# Replacements in an antibody Fv against a Klebsiella glycosyltransferase

The target was a glycosyltransferase family 2 protein from Klebsiella pneumoniae.

Target sequence: MSDKRPLLSIIIPVFNNELYIKQTLTSVFEQIDNDVEVIIVNDGSTDNSAALIQKAIDEYQGTGDLHLLASKMLAYP

Starting Fv, numbered sequentially along each chain: VH: QVQLQQPGTDLVKPGASVKLSCKASGYESDVFSMHWVKQRPGQGLEWIGNIINYNDEINQNEKFKNKATLTVDKSSSTAYMHLSSLTSEDSAVYYCAISEYRPTYWGQGTTLTVSS VL: DIVMTQSQKFMSTSVGDRVSVTCKASQNIRNNLAWYQQKPGQSPKALIYSASNRASGVPDRFTGSGSGTDFTLTISDVQSEDLTEYFCEQDYSSHRTFGGGTKLEIK

A model of the two together, with the target as the first chain:
Amino acid sequence: MSDKRPLLSIIIPVFNNELYIKQTLTSVFEQIDNDVEVIIVNDGSTDNSAALIQKAIDEYQGTGDLHLLASKMLAYP
Amino acid sequence: QVQLQQPGTDLVKPGASVKLSCKASGYESDVFSMHWVKQRPGQGLEWIGNIINYNDEINQNEKFKNKATLTVDKSSSTAYMHLSSLTSEDSAVYYCAISEYRPTYWGQGTTLTVSS
Amino acid sequence: DIVMTQSQKFMSTSVGDRVSVTCKASQNIRNNLAWYQQKPGQSPKALIYSASNRASGVPDRFTGSGSGTDFTLTISDVQSEDLTEYFCEQDYSSHRTFGGGTKLEIK
């Protein structure tokens, strides 16, 4: 893909939102085109949010530019 | 309706290892996490760890990092927990529990007895 | 670790009463709190998730409330089958932790 600068950046912050994140991303992904970037910020989710986001990105067939900015929370005593 | 199948009992000798299984069915999403929880008689619940099937991410209680190893076989929808170097302190009921979304659904548990 | 405290191990109640089981987190866990019921010899059954959402098939008499550090499971119109044990769980951290449990007994 080209290094095209988007006309619009959509930022979606996520924390422990596994109940709704699929619906949210589906709605957004259906409405964007190659002029839009979507930046999904996973703020250390501890539920299935991160995996659901990655799946939605993997399945996306459109022309929008998708980015996942995430930190992985590690279990520590 | 999601269902988890665990063997009811397992009897092992001290120093041995065991691999506990948990077969999942009836889940609707290809993204779920499988949790393992220990309960000794008359005691509370202790989380061992989880594995997320989609990306194989593992989160584990540090207390169990040298005791338990978590895996999943995606083709059979079966999660496994390998417990090593068994002692009497490992005698407990071990539950698997699945979360696609909240809430979490639990298996019936496997009663593990470590007997000399 | 996030410590979950259920200060009352036992509570006496009667059929038809309203009873409240409490759970306190050692830090702010937002609404990342579940309630489970466990009958003797059985596995835990989910009642409440995300502090206040009733799991499918759970009777309306079970209500969850609270956020942050202080959480309550309220059982209105207690039935005989409700006289069993209740645990809270936090899922704010990857390292899940449980309360010690509260047993409801006949008065």
């Amino acid at each position: 893909m080209s290094d095209k600068r988007p006309l619009l950046s959509i930022i979606i912050p996520v924390f422990n939102n596994e109940l709704y994140i699929k619906q949210t991303l589906t709605s957004v992904f259906e409405q964007i085109d190659n002029d839009v970037e979507v930046i999904i910020v996973n703020d250390g989710s501890t539920d299935n949010s991160a995996a659901l986001i990655q799946k939605a990105i993997d399945e996306y067939q459109g022309t929008g530019d998708l980015h996942l900015l995430a930190s992985k929370m590690l279990a520590y005593p | 309706q999601v269902q988890l199948q665990q063997p009811g009992t397992d009897l092992v000798k001290p120093g041995a290892s065991v691999k506990l299984s948990c077969k999942a069915s009836g889940y609707e999403s290809d993204v779920f996490s499988m949790h393992w929880v220990k309960q000794r008689p008359g005691q509370g619940l202790e989380w061992i760890g989880n594995i997320i099937n989609y990306n194989d991410e593992i989160n584990q209680n540090e207390k169990f990092k040298n005791k338990a190893t978590l895996t999943v076989d995606k083709s059979s929808s079966t999660a496994y927990m390998h417990l090593s170097s068994l002692t009497s302190e490992d005698s407990a009921v071990y539950y698997c529990a699945i979360s696609e979304y909240r809430p979490t659904y639990w298996g019936q548990g496997t009663t593990l007895t470590v007997s000399s | 670790d996030i410590v979950m405290t259920q200060s009352q191990k036992f509570m006496s109640t009667s059929v038809g009463d309203r009873v409240s089981v409490t759970c306190k987190a050692s830090q702010n866990i937002r609404n990342n709190l579940a309630w489970y019921q466990q009958k003797p010899g059985q596995s835990p059954k989910a009642l409440i998730y995300s502090a206040s959402n009733r799991a499918s098939g759970v009777p309306d008499r079970f209500t969850g409330s609270g956020s942050g550090t202080d959480f309550t499971l309220t059982i209105s119109d207690v039935q005989s089958e409700d006289l069993t044990e209740y645990f809270c769980e936090q899922d704010y951290s990857s390292h899940r932790t449980f309360g010690g449990g509260t047993k409801l007994e006949i008065k």

Every structure and effect on binding described here came from computation rather than experiment.

## 1. Light-chain R96D

Light-chain R96, which hydrogen-bonded to the backbone of target T46, was replaced by aspartate. Set against the starting design, the variant was predicted to bind less well and was dropped. Its position on the target was uncertain, but the replacement probably removed a hydrogen-bond donor and brought negative charge near target D47.

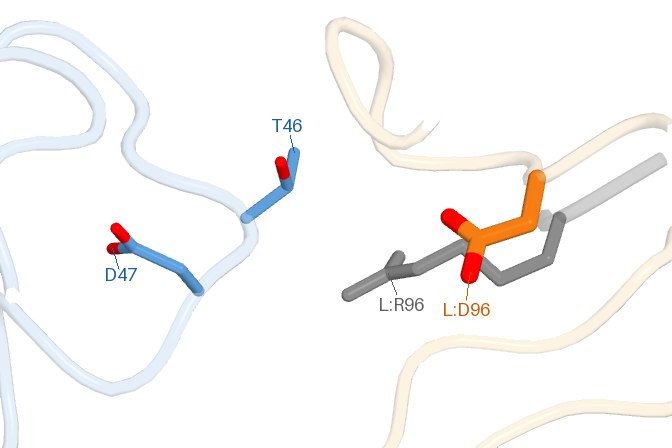
Light-chain R96D is shown with target T46 and D47, with the old side chain gray, the new one orange and target residues blue. Dashes in these pictures mark polar contacts in a single prediction; some don't hold up in repeat predictions, and the text doesn't count them.

## 2. Light-chain Y92P

Proline replaced light-chain Y92, which lay against target F15 and made a backbone hydrogen bond to target T46. The change left predicted binding about the same and was not kept. The Fv shifted, with light-chain P92 forming a backbone hydrogen bond to target N16 and heavy-chain Y54 and N55 settling against target A51. These contacts may have offset the loss of the ring.

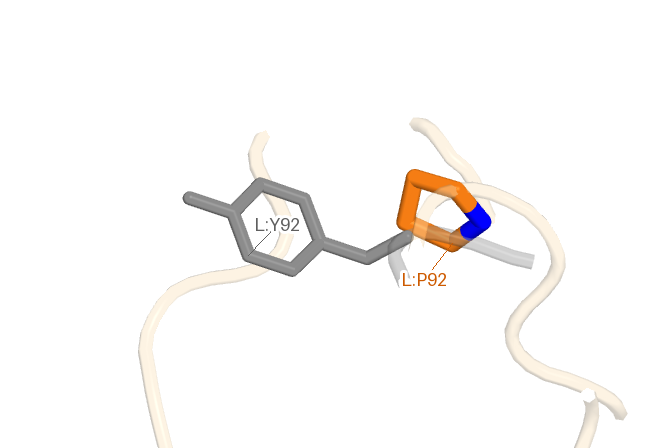
Light-chain Y92P is shown with the old binder laid onto the new pose and no target residue near enough to draw.

## 3. Heavy-chain D30E and light-chain H95I

Heavy-chain D30E lengthened an acidic residue that formed a salt bridge with target K55 and sat near target E59. Light-chain H95I altered a residue with no consistent target contact. The variant was computed to bind much like the starting design, which was retained. No reliable structure emerged, although conserving the charge may have preserved the attraction to the lysine.

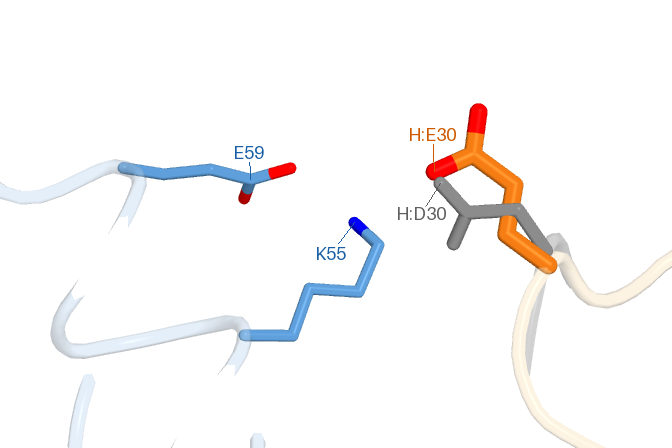
Heavy-chain D30E is shown with target K55 and E59.

## 4. Heavy-chain S33A

Heavy-chain S33A removed a CDR-H1 hydroxyl that hydrogen-bonded to target N48. Compared with the starting design, predicted binding was essentially indistinguishable, and serine stayed. The new contacts were unresolved, but the result suggested that this hydrogen bond contributed little.

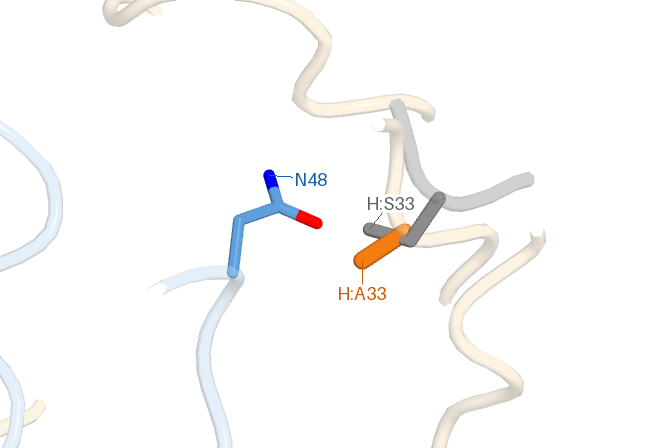
Heavy-chain S33A is shown beside target N48.

## 5. Heavy-chain S33D and light-chain D91G

Heavy-chain S33, the partner of target N48, became aspartate, while light-chain D91, which made a backbone hydrogen bond to target T46, became glycine. Together they weakened predicted binding and were discarded. The complex could not be modelled with confidence. An added charge near target D47 or a more flexible CDR-L3 could each have been responsible.

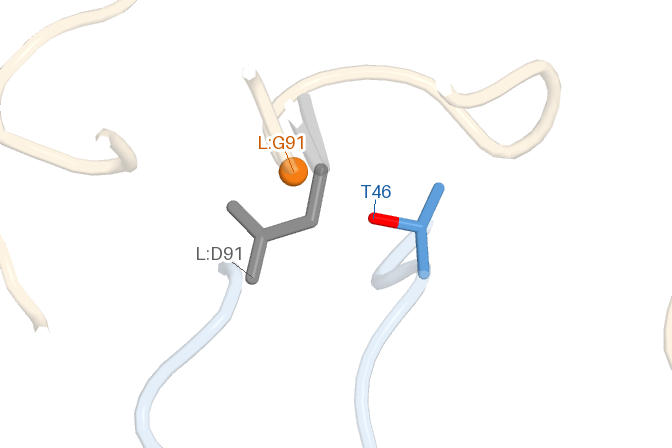
Light-chain D91G is shown beside target T46.

## 6. Heavy-chain S33Q

Heavy-chain S33Q exchanged the same serine, with its bond to target N48, for a longer, neutral amide. This variant was a stronger predicted binder than the starting design and became the best design so far. In a shifted pose, heavy-chain Q33 hydrogen-bonded to the backbone of target T46 and D47, while heavy-chain D30 lost its packing against target K55 but kept the salt bridge. Glutamine apparently reached backbone groups that serine and alanine could not, without introducing the charge of aspartate.

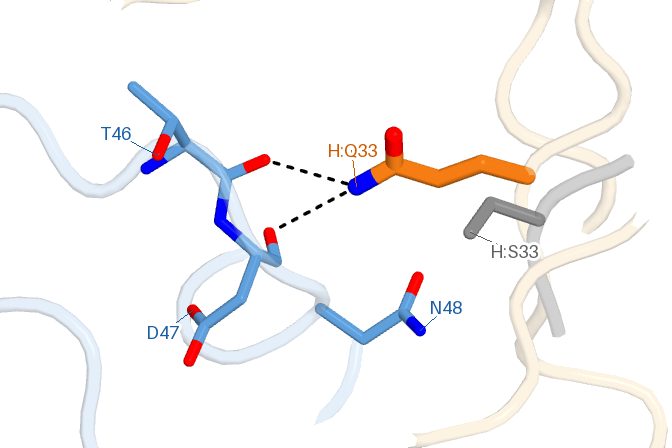
Heavy-chain S33Q is shown with target T46, D47 and N48.

## 7. Heavy-chain D30R

Heavy-chain D30R reversed the charge of the residue paired with target K55. Against the best design so far, its computed binding was far inferior, and aspartate was retained. No dependable pose was found. Since the earlier variant containing glutamate had been tolerated, the likely cause was that attraction to the lysine had turned into repulsion.

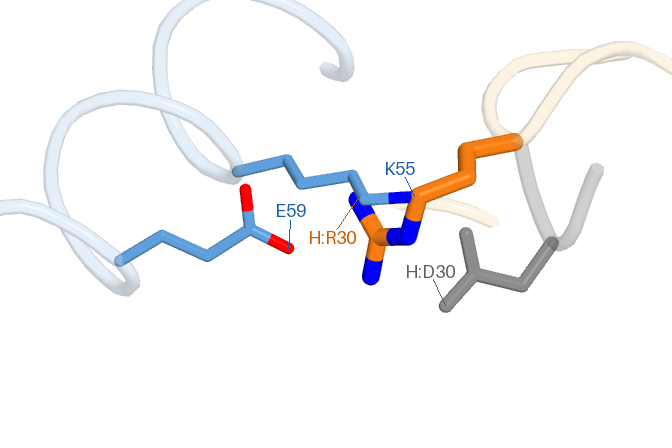
Heavy-chain D30R is laid onto the earlier design's pose, with target K55 and E59.

## 8. Heavy-chain Y54W and light-chain D91N

Tryptophan replaced heavy-chain Y54, which rested on Q54 and K55 of the target helix and hydrogen-bonded to its D58. Asparagine replaced light-chain D91, the backbone partner of target T46. The pair lowered predicted affinity and was set aside. Loss of the tyrosine hydroxyl was a plausible cause, but the geometry was uncertain and neither replacement was tested alone.

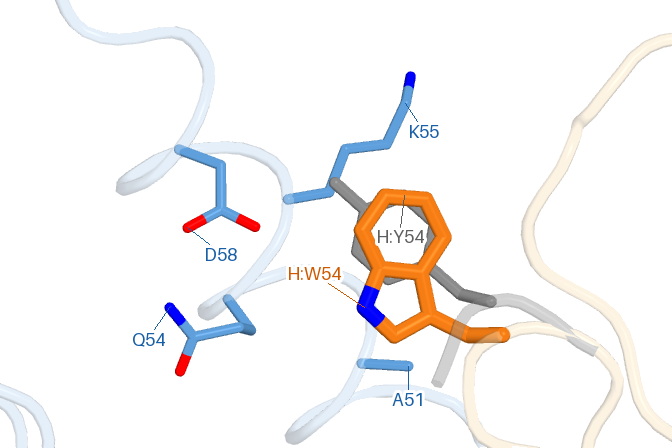
Heavy-chain Y54W is shown with target A51, Q54, K55 and D58.

## 9. Heavy-chain S99Q and light-chain S94N

Heavy-chain S99Q changed a CDR-H3 residue with a backbone hydrogen bond to target N48, and light-chain S94N changed one that only grazed target T46. The variant was predicted to bind more strongly than the best design so far, and both replacements were carried forward alongside heavy-chain S33Q.

Heavy-chain Q99 kept the backbone bond and added a hydrogen bond to target E18. Light-chain N94 now packed against target T46, as did heavy-chain Q33 against target N48. The longer amides seemed to close gaps at the interface, although their separate contributions were unknown.

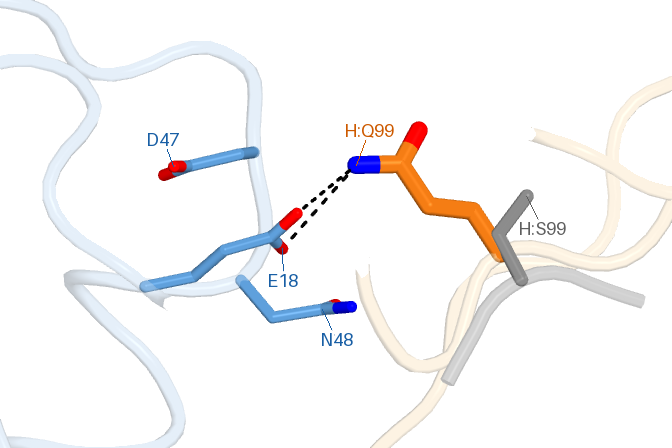
Heavy-chain S99Q is shown with target E18, D47 and N48.

## 10. Heavy-chain V31F and Q33Y

Heavy-chain V31F and Q33Y put two aromatic rings into CDR-H1. The valine had nestled among target N48, A51, L52 and K55, and the glutamine had bonded to target N48 and the backbone of T46 and D47. Predicted binding fell far below that of the best design so far, and neither change was kept. No credible arrangement was obtained. The rings may have been too bulky for this close fit, and the glutamine's bonds were probably lost.

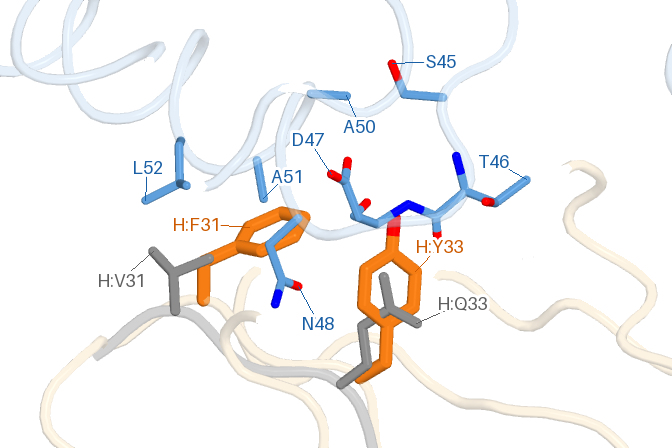
Heavy-chain V31F and Q33Y are laid onto the earlier design's pose, with target residues including T46, D47, N48, A51 and L52.

## 11. Light-chain Y92G

Light-chain Y92G removed the ring that lay against target F15. It made the Fv neither appreciably tighter nor weaker in predicted binding, so tyrosine remained. The glycine only brushed target F15 and T46. Together with the proline result, this suggested that the ring was dispensable despite its visible contact.

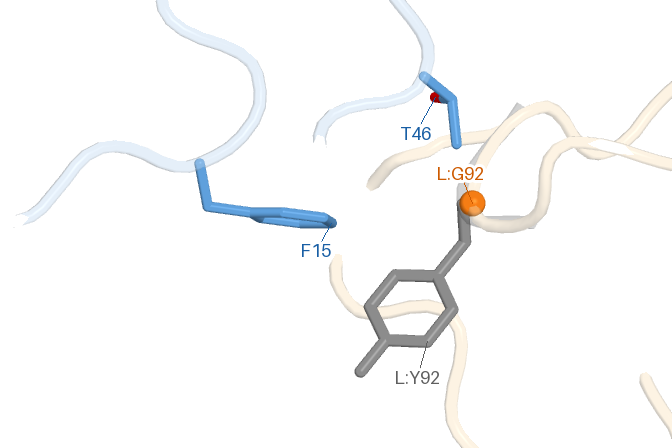
Light-chain Y92G is shown with target F15 and T46.

## 12. Heavy-chain R102Q and light-chain S93G

Glutamine replaced heavy-chain R102, which made a backbone hydrogen bond to target E18 and, in the starting model, had formed salt bridges with target E18 and D47. Glycine replaced light-chain S93, which scarcely reached target T46. The variant was a much weaker predicted binder than the best design so far and was rejected. Its contacts could not be assigned. Removing a positive charge near two acidic residues was a likely cost, though a loosened CDR-L3 may have contributed.

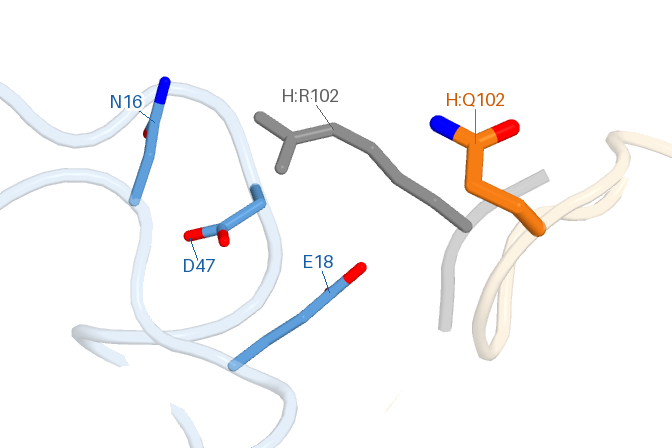
Heavy-chain R102Q is shown with target N16, E18 and D47.

## 13. Heavy-chain Q33A and light-chain N94S

Heavy-chain Q33A removed the amide that engaged target T46, D47 and N48, while light-chain N94S shortened the side chain resting on target T46. Set against the best design so far, the variant had far poorer modelled binding and was not adopted. Although no trustworthy structure resulted, the contrast with variant 4 suggested that alanine cost little in place of serine but more in place of a well-connected glutamine. The light-chain reversion could also have shared in the loss.

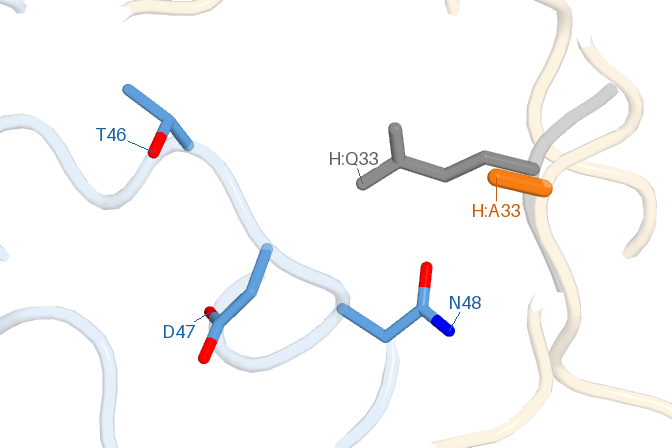
Heavy-chain Q33A is shown with target T46, D47 and N48.

## 14. Heavy-chain I52Q and light-chain H95Q

Glutamine replaced both heavy-chain I52, a CDR-H2 residue in marginal contact with target A51, and light-chain H95, which had no stable partner on the target. The replacements greatly strengthened predicted binding, and both were kept.

Heavy-chain Q52 hydrogen-bonded to target N48 and packed against target A51, and heavy-chain Q33 gained a backbone hydrogen bond to the same asparagine. Light-chain Q95 still made no lasting target contact. The structure thus pointed to a fuller polar network around target N48, although an indirect light-chain effect could not be excluded.

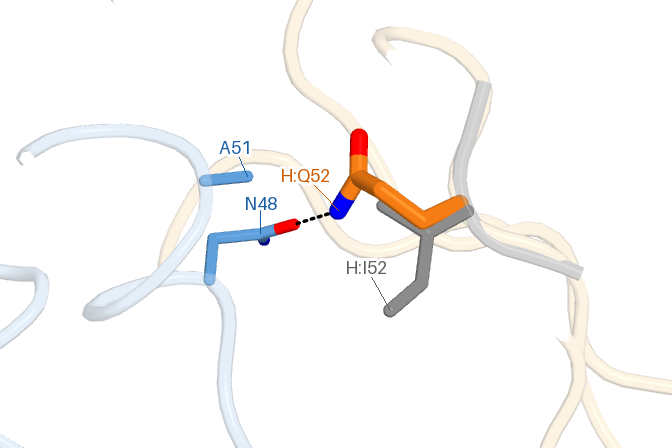
Heavy-chain I52Q is shown with target N48 and A51.

## 15. Heavy-chain Y54S and R102K

Heavy-chain Y54S removed a side chain that lay on target K55 and hydrogen-bonded to target D58. Heavy-chain R102K altered the residue now bridging target E18 and D47. The variant was computed to bind far more weakly than the best design so far and was discarded.

The serine made only glancing contact with target A51, and heavy-chain V31 lost its packing against target K55. The new lysine kept the backbone bond to target E18 but formed a salt bridge only with target D47. Both replacements may have mattered, since serine lacks tyrosine's reach and lysine spans two carboxylates less readily than arginine.

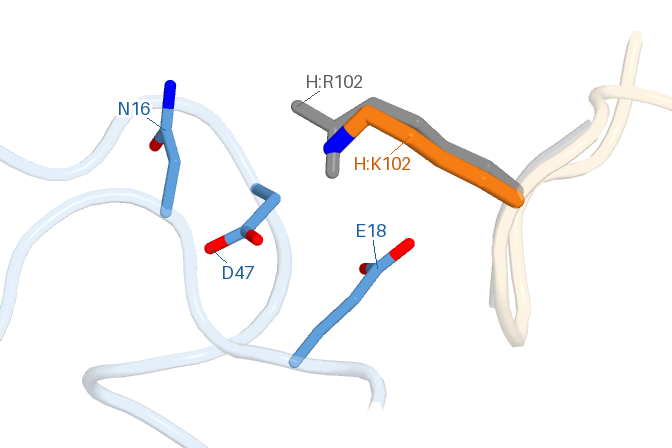
Heavy-chain R102K is shown with target N16, E18 and D47.

## The final design and the target's preferences

The best design overall was variant 14, predicted to bind far more strongly than the starting Fv. It carried heavy-chain S33Q, I52Q and S99Q with light-chain S94N and H95Q.

Final sequence: VH: QVQLQQPGTDLVKPGASVKLSCKASGYESDVFQMHWVKQRPGQGLEWIGNIQNYNDEINQNEKFKNKATLTVDKSSSTAYMHLSSLTSEDSAVYYCAIQEYRPTYWGQGTTLTVSS VL: DIVMTQSQKFMSTSVGDRVSVTCKASQNIRNNLAWYQQKPGQSPKALIYSASNRASGVPDRFTGSGSGTDFTLTISDVQSEDLTEYFCEQDYSNQRTFGGGTKLEIK

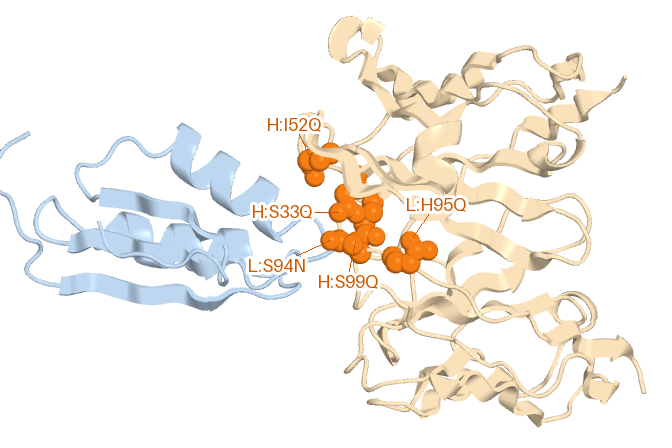
The final complex is shown with the target pale blue, the binder pale orange and side chains that differ from the start as orange spheres.

The predictions favored neutral amides around the target loop from T46 to N48. Glutamine at heavy-chain position 33 reached the loop's backbone and was the only gain isolated by a single replacement. Paired replacements supported glutamine at heavy-chain positions 52 and 99, bonding to target N48 and E18 respectively, and asparagine at light-chain position 94, against target T46.

Around this core, the models favored an acidic heavy-chain residue 30 opposite target K55 and retention of light-chain R96. Less directly, they supported a compact valine at heavy-chain position 31, tyrosine at 54 along the target helix, and arginine at 102 between target E18 and D47. Light-chain position 92 tolerated losing its ring. The changes to avoid, on these predictions, were charge reversals at heavy-chain 30 or light-chain 96, paired aromatic rings at heavy-chain 31 and 33, and combinations that shortened the side chains at heavy-chain 33, 54 or 102.